# A nanobody against an Aeromonas SPOR domain-containing protein

The target sequence: DREQVIDQKAERERMEREIRAELERERAEAARAKAATQTAQTAAVDGGRYMMQCAALRSQDSAESLKARIAFTAGLSSSLQVVNGAGGAVYKVMVGPFNGKAAADAANRKLQGSGISGCIPKKG

The starting nanobody: QVQLQESGGGLVQAGGSLRLSCTASGRTFSTKAFGWFRQAPGKDREFVAAIAWRFPLTDNAGSVKGRFTISRDNAKNTVYLQMNSLKPEDTAVYYCAASSIAFFVDADAYDYWGQGTQVTVSS

Modelled complex:
């Protein structure tokens, strides 16, 4: 059934584009955060709520494994945020919430010290 | 800069196996993850599998789960993709990619790419 195949393909492609766009924004945020860390001491105490995204994975087993490693090596709890798409689920491994940017930055340093890099702080 | 060289592609019958290799050279100290992507004619590039370089984490697309296994040899700066139970639908150019940010899923997270190696699975 060609019409059904085209509709399903188009839906899958739209969802994959949405996931790709979200991940691209997150990569850009990571690049800006990396640059800001190098200029570092922009001091301002921000008491807002923060989360960190440490990975976006296709496999739930891989996401659970990273959760376990975060707990074991960095002493931090984490949760999974699931984004469903035509190509399947994407499992985001989230750490938080943190009260204030300073708390999130401290947690990020713990994660990096444990070998878990690429976490992206997100306000909210 | 990081340079990536794939090898191990070729022609194989359905049900068969291939092992792809990707050797990294250059300034690899900042690399956090390696991934395999594939692109079949007329289709978008698709995530296949990824591996963290510094800790034991792998990820794979559902379509290859149980059939493909990604692994690494840090001493040789080499990543492998063992492909078992190959199907004609696995026919594609396979690309190795490296990232300084360990996202795994999105091709845009990967900064360095190999030239690709052709895998053709005949019925």
């Amino acid at each position: 059934d060609r019409e059904q195949v085209i509709d399903q393909k188009a839906e899958r492609e739209r969802m994959e584009r949405e996931i790709r766009a979200e991940l691209e924004r997150e990569r850009a945020e990571a690049a800006r955060a990396k640059a800001a860390t190098q200029t570092a001491q922009t001091a301002a105490v921000d008491g807002g709520r923060y989360m960190m995204q440490c990975a976006a994975l296709r496999s739930q087993d891989s996401a659970e494994s990273l959760k376990a490693r975060i707990a074991f090596t960095a002493g931090l709890s984490s949760s999974l945020q699931v984004v469903n798409g035509a190509g399947g689920a994407v499992y985001k491994v989230m750490v938080g919430p943190f009260n204030g940017k300073a708390a999130a930055d401290a947690a990020n340093r713990k994660l990096q010290g444990s070998g878990i890099s690429g976490c992206i702080p997100k306000k909210g | 800069q990081v340079q990536l060289q794939e090898s191990g592609g070729g022609l194989v019958q359905a049900g068969g196996s291939l092992r792809l290799s990707c050797t990294a050279s250059g300034r690899t100290f900042s690399t956090k993850a390696f991934g395999w992507f594939r692109q079949a004619p007329g289709k978008d590039r698709e995530f296949v599998a990824a591996i963290a370089w510094r800790f034991p984490l792998t990820d794979n697309a559902g379509s290859v789960k149980g059939r493909f296994t990604i692994s690494r040899d840090n001493a040789k700066n080499t990543v492998y993709l063992q492909m078992n139970s190959l199907k004609p639908e696995d026919t594609a150019v396979y690309y190795c990619a490296a990232s300084s940010i360990a996202f795994f899923v999105d091709a845009d997270a990967y900064d360095y790419w190999g030239q690709g190696t052709q895998v053709t699975v005949s019925s």

The site centred on a target strand around Ala56, the loop following it and a helix running from Asp61 through Arg69. The binder's CDR2 lay along that helix, with its Asp59 hydrogen-bonded to the loop, while CDR3 reached the end of the strand. Numbering is sequential along each chain, not by an antibody scheme, and swapped residues are always the binder's. All structures and outcomes here came from prediction, not measurement.

## CDR3 and the target strand

The first candidate carried Tyr110→Glu, at a CDR3 position with no steady target contact. Predicted binding dropped sharply, and the starting design remained the running best. The variant could not be placed reliably. Direct contacts did not explain this, though the tyrosine may have supported CDR3's shape.

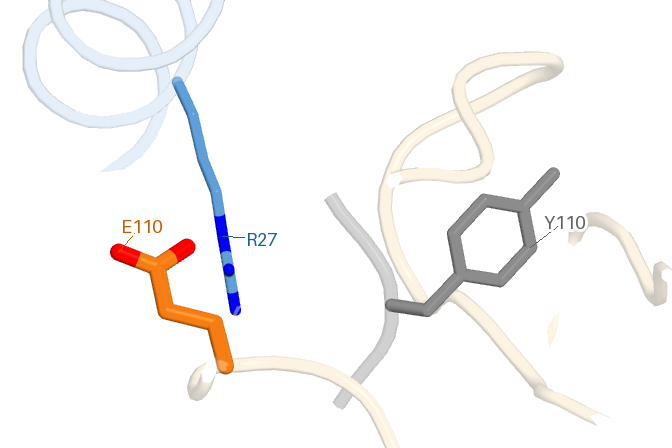
Tyr110→Glu on the earlier pose near target Arg27, with the old side chain gray, the new one orange and target residues blue. These views use one predicted model apiece and draw its polar contacts as dashes; the text counts only contacts that most of the models share.

Ala102→Leu changed a residue that only grazed target Cys54, Ala55, Ser117 and Gly118. Under this swap, the modelled interaction was strongly favoured, and it became the running best. In a shifted pose, Leu102 rested against target Ala55 and made a main-chain hydrogen bond with Ala56. Binder Ile101 and Phe103 gained contacts, while binder Lys65 lost its salt bridge to target Asp61. The larger hydrophobic side chain probably helped seat CDR3 along the strand.

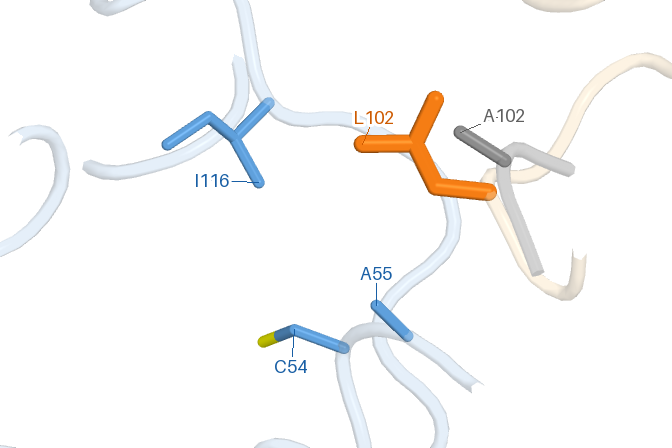
Ala102→Leu on the new pose, beside target Cys54, Ala55 and Ile116.

Next came Leu57→Pro, Leu102→Thr and Phe103→Tyr. Binder Leu57 had touched target Ser62 and Leu66, Leu102 had held the strand, and Phe103 had covered target Gln53 through Ala56 and Ile120. Versus the running best, this was predicted to be a much weaker binder, with no dependable placement. Proline may have distorted CDR2, or threonine unseated CDR3, but the swaps could not be separated.

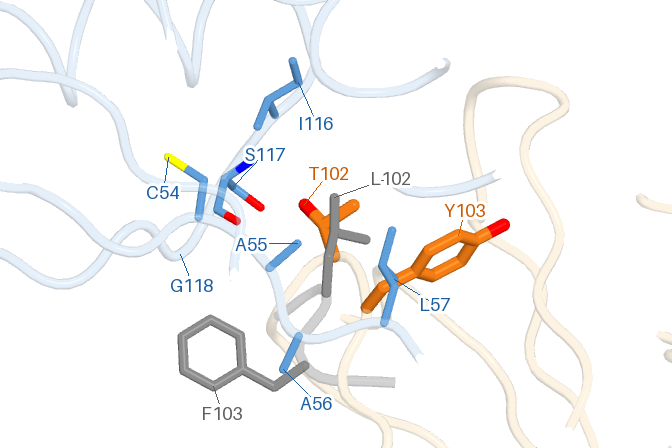
Phe103→Tyr and Leu102→Thr on the earlier pose, with target Cys54 through Leu57 and Ile116 through Gly118.

## CDR1, CDR2 and the rim of the site

Phe29→Ser, Lys32→Glu and Ala107→Pro came together. Phe29 had touched target Glu18, Lys32 had brushed target Ser117, and Ala107 had no lasting contact. There was reason to expect stronger binding, and all three were carried forward. Glu32 settled against target Ser117, while Ser29 and Pro107 had no steady partners. Binder Arg19 gained a salt bridge to target Glu3, and binder Pro56 met target Ile6 and Glu11. Engaging the target's N-terminal segment may have helped, though no single swap could be credited.

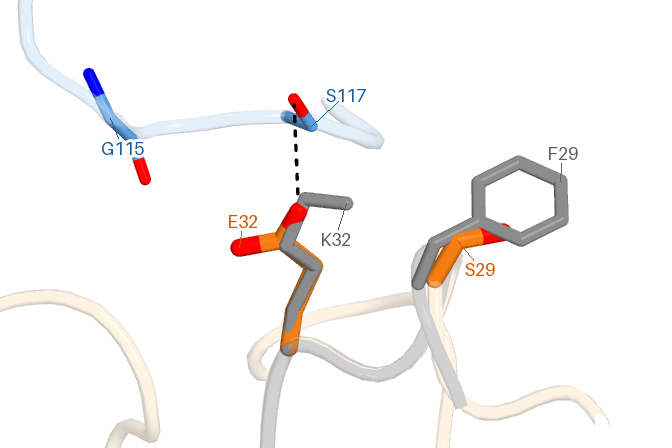
Lys32→Glu and Phe29→Ser on the new pose, with target Gly115 and Ser117.

In CDR2, Ile51→Thr, Pro56→Gly and Leu57→Val replaced residues that had, respectively, grazed target Ile6, touched target Ile6 and Glu11, and leaned on target Ser62 and Leu66. The candidate performed on par with the running best in prediction and was not kept. The pose moved, with Val57 meeting target Ser65 and the other two making no steady contact. Gains at target Gln112 and Gly115 perhaps offset losses near its N-terminus.

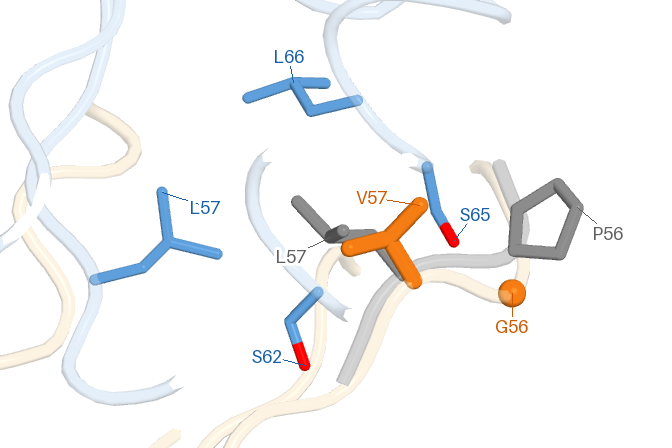
Leu57→Val and Pro56→Gly on the new pose, with target Leu57, Ser62, Ser65 and Leu66.

Another candidate combined Glu32→Gln, Ile51→Phe and Phe103→Glu, at positions facing target Ser117, Ile6 and the strand, respectively. Computed binding stayed about level, so the running best stood. In a shifted pose, Gln32 hydrogen-bonded to target Ser117 and Glu103 to target Gln53, while Phe51 found no partner. Polar contacts may have compensated for the missing ring.

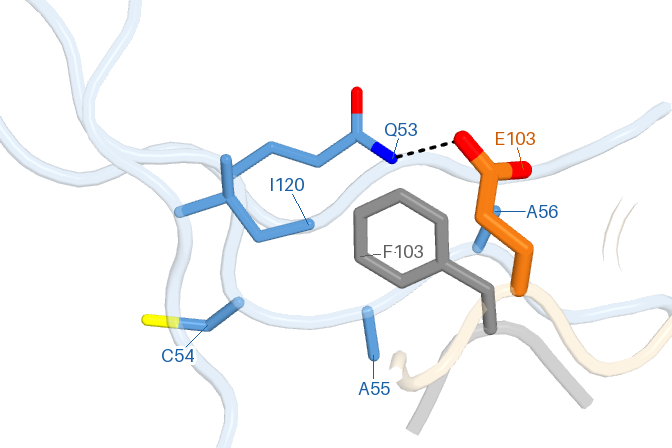
Phe103→Glu beside target Gln53 through Ala56 and Ile120.

## Across the strand and helix

Thr58→Tyr, Phe104→Met and Val105→Leu followed. Thr58 had touched target Ile6 and bonded through its backbone to target Gln8 and Ser62. The other two had paired with the main chain of target Ala56 and touched its neighbour Leu57, with Val105 also reaching target Arg58 and Val90. The modelled interaction was heavily disfavoured, and no convincing pose emerged. Crowding by tyrosine or leucine was a plausible cause.

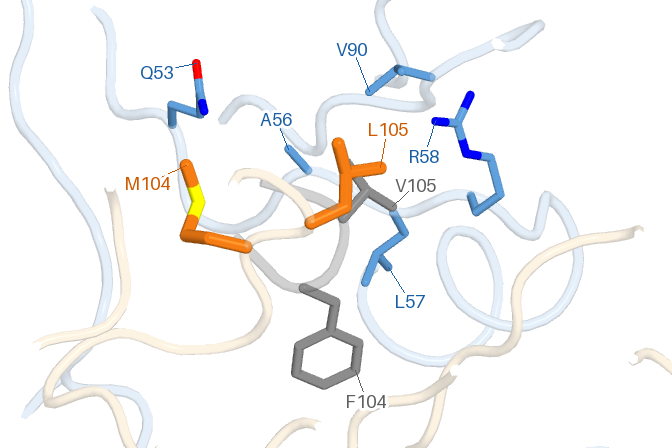
Val105→Leu and Phe104→Met with target Gln53, Ala56, Leu57, Arg58 and Val90.

The next swaps were Phe55→Tyr, Phe103→Leu and Phe104→Met. Phe55 had nestled among target Leu66, Arg69, Gly115 and Ile116, while the other two lined the strand. Versus the running best, this was predicted to be a far weaker binder. Tyr55 kept most of its partners and Met104 still touched target Leu57, but Leu103 only skimmed the strand. The pose shifted, and the loss of position 104's main-chain bond and of contacts with the target's N-terminal segment may have contributed.

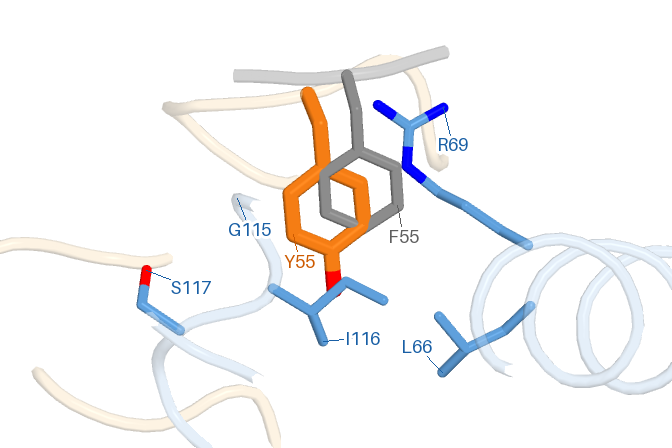
Phe55→Tyr among target Leu66, Arg69 and Gly115 through Ser117.

Asp59→Glu lengthened a side chain that had touched target Leu57 and hydrogen-bonded to the backbone of target Arg58 and Ser59, as well as the Ser59 and Ser62 side chains. There was reason to expect much weaker binding, and the binder had no reliable placement. Since the charge was unchanged, the extra methylene probably put the carboxylate out of register with the loop.

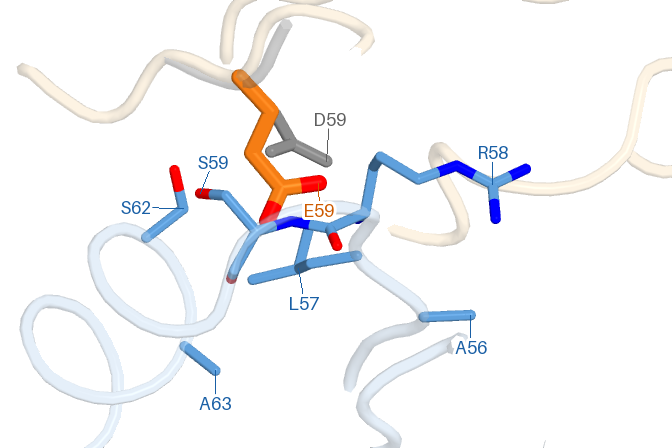
Asp59→Glu on the earlier pose, with target Leu57, Arg58, Ser59 and Ser62.

Phe55→Gln, Ile101→Gln and Phe103→Tyr altered the ring beside target Leu66, a contact with target Gly118 and the ring over the strand. In the model, this candidate performed worse than the running best. Gln55 hydrogen-bonded to target Arg69 and Ser117, Gln101 touched target Ile120, and Tyr103 bonded to target Lys122. These gains perhaps failed to repay the lost hydrophobic contact with target Leu66 and Ile116, or binder Asp59's lost bonds to the serine side chains.

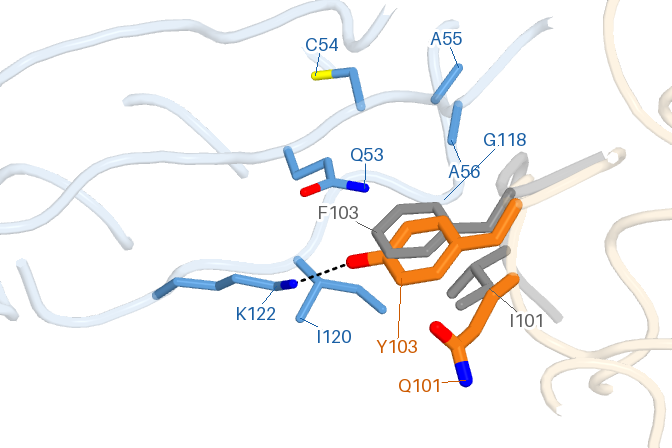
Phe103→Tyr and Ile101→Gln with target Gln53, Ala56, Gly118, Ile120 and Lys122.

Pro56→Asp put a charge where proline had touched target Ile6 and Glu11. Predicted binding stayed roughly level, and the swap was not retained. Asp56 made no steady contact, and the shifted binder gave up contacts with target Glu3, Ile6 and Gln8, suggesting that these contributed little.

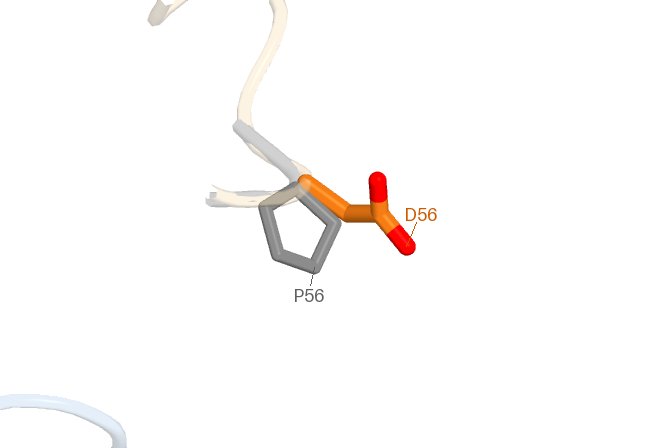
Pro56→Asp on the new pose, with no target residue close enough to draw.

## Where CDR2 and CDR3 converge

Val105→Leu was then tried alone, where valine had sat among target Ala56, Leu57, Arg58 and Val90. The computed interaction was strongly disfavoured, without a trustworthy pose. This swap was thus enough to account for the earlier triple containing it. The niche probably suited a compact, beta-branched residue, a shape that also favours strand geometry.

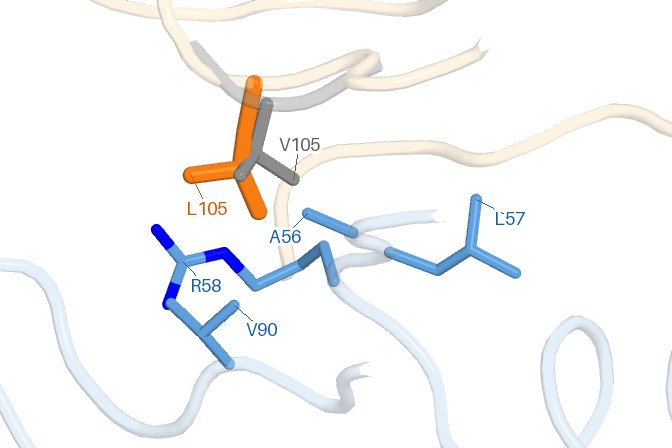
Val105→Leu among target Ala56, Leu57, Arg58 and Val90.

Arg54→Leu, Phe55→Val and Asp59→Tyr changed a residue without steady contact, the ring against the target helix and the carboxylate on the target loop. Versus the running best, the candidate was expected to bind far more weakly, and it could not be positioned with confidence. Losing Asp59's hydrogen bonds was a likely cause, although it was not isolated here.

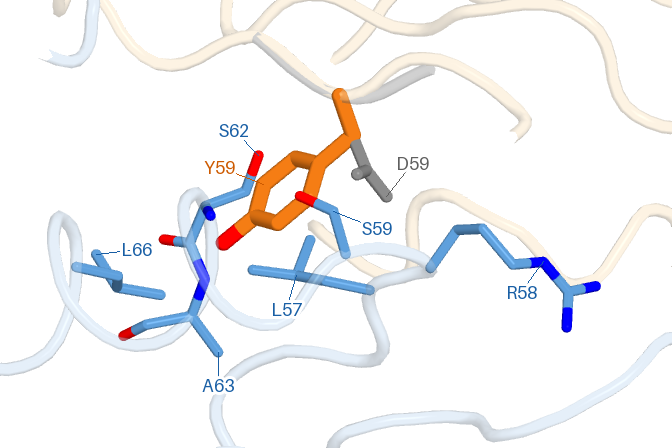
Asp59→Tyr on the earlier pose, with target Leu57 through Ser59, Ser62, Ala63 and Leu66.

Pro56→Gly, on its own, removed the ring beside target Ile6 and Glu11. There was reason to expect neither stronger nor weaker binding, and proline stayed. Gly56 had no steady partner, but in the shifted pose binder Arg54 reached target Gln112 and Gly115. CDR2 apparently could trade one set of peripheral contacts for another.

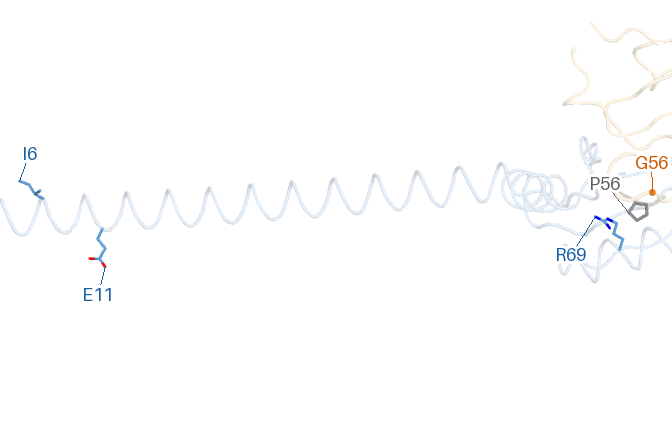
Pro56→Gly with target Ile6, Glu11 and Arg69.

Asp59→Thr put a hydroxyl in place of the carboxylate that had bonded to target Arg58, Ser59 and Ser62. In prediction it performed far worse than the running best, with no reliable pose. Taken with the glutamate result, this suggested that the loop needed both aspartate's charge and its reach.

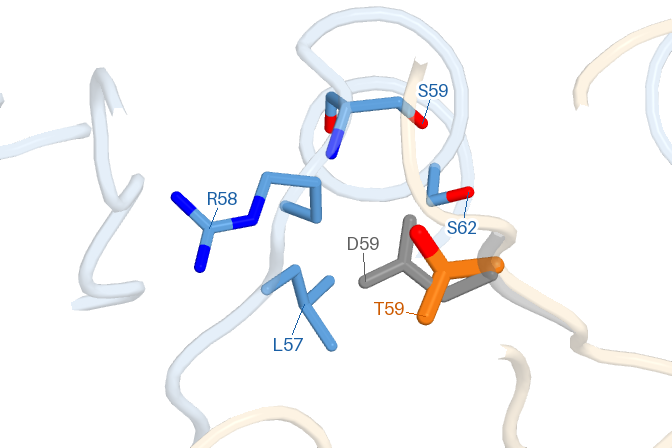
Asp59→Thr on the earlier pose, with target Leu57, Arg58, Ser59 and Ser62.

Phe103→Asp replaced the ring lying over target Gln53 through Ala56 and Ile120. Predicted binding rose, and this became the running best. Asp103 touched only target Ala56, to which binder Val105 lost its main-chain bond. Meanwhile binder Glu32, Pro56 and Leu57 gained contacts with target Gly118, Arg69 and Leu57, respectively. The local contacts did not explain the gain, though a smaller residue may have let the loops settle.

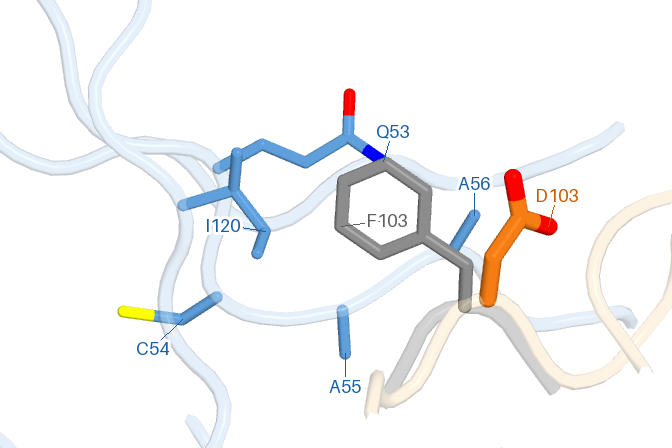
Phe103→Asp beside target Gln53 through Ala56 and Ile120.

## The whole interface

The overall best design carried Phe29→Ser, Lys32→Glu, Ala102→Leu, Phe103→Asp and Ala107→Pro. Its interface was confidently modelled, and its predicted binding was far better than the start's.

Its sequence: QVQLQESGGGLVQAGGSLRLSCTASGRTSSTEAFGWFRQAPGKDREFVAAIAWRFPLTDNAGSVKGRFTISRDNAKNTVYLQMNSLKPEDTAVYYCAASSILDFVDPDAYDYWGQGTQVTVSS

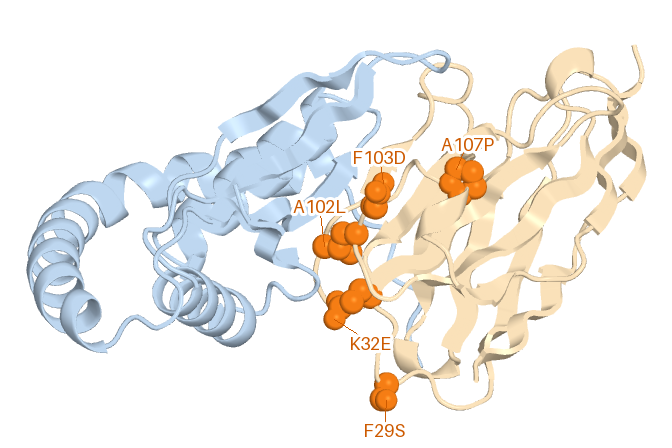
The whole complex, with the target pale blue, the binder pale orange and the changed side chains as orange spheres.

The predictions favoured a binder that gripped the target's strand and the loop beyond it. In the binder, that meant hydrophobic leucine at 102, main-chain bonds from 102 and 104 to target Ala56, compact valine at 105 and aspartate at 59. Aspartate was preferred to phenylalanine at 103. Binder Phe55 seemed worth keeping against target Leu66 and Ile116, although it was never swapped alone, whereas binder position 56 tolerated change. The predictions argued against replacing binder Asp59, even with glutamate, enlarging Val105 to leucine, or putting glutamate in place of Tyr110, despite that residue's lack of steady target contact.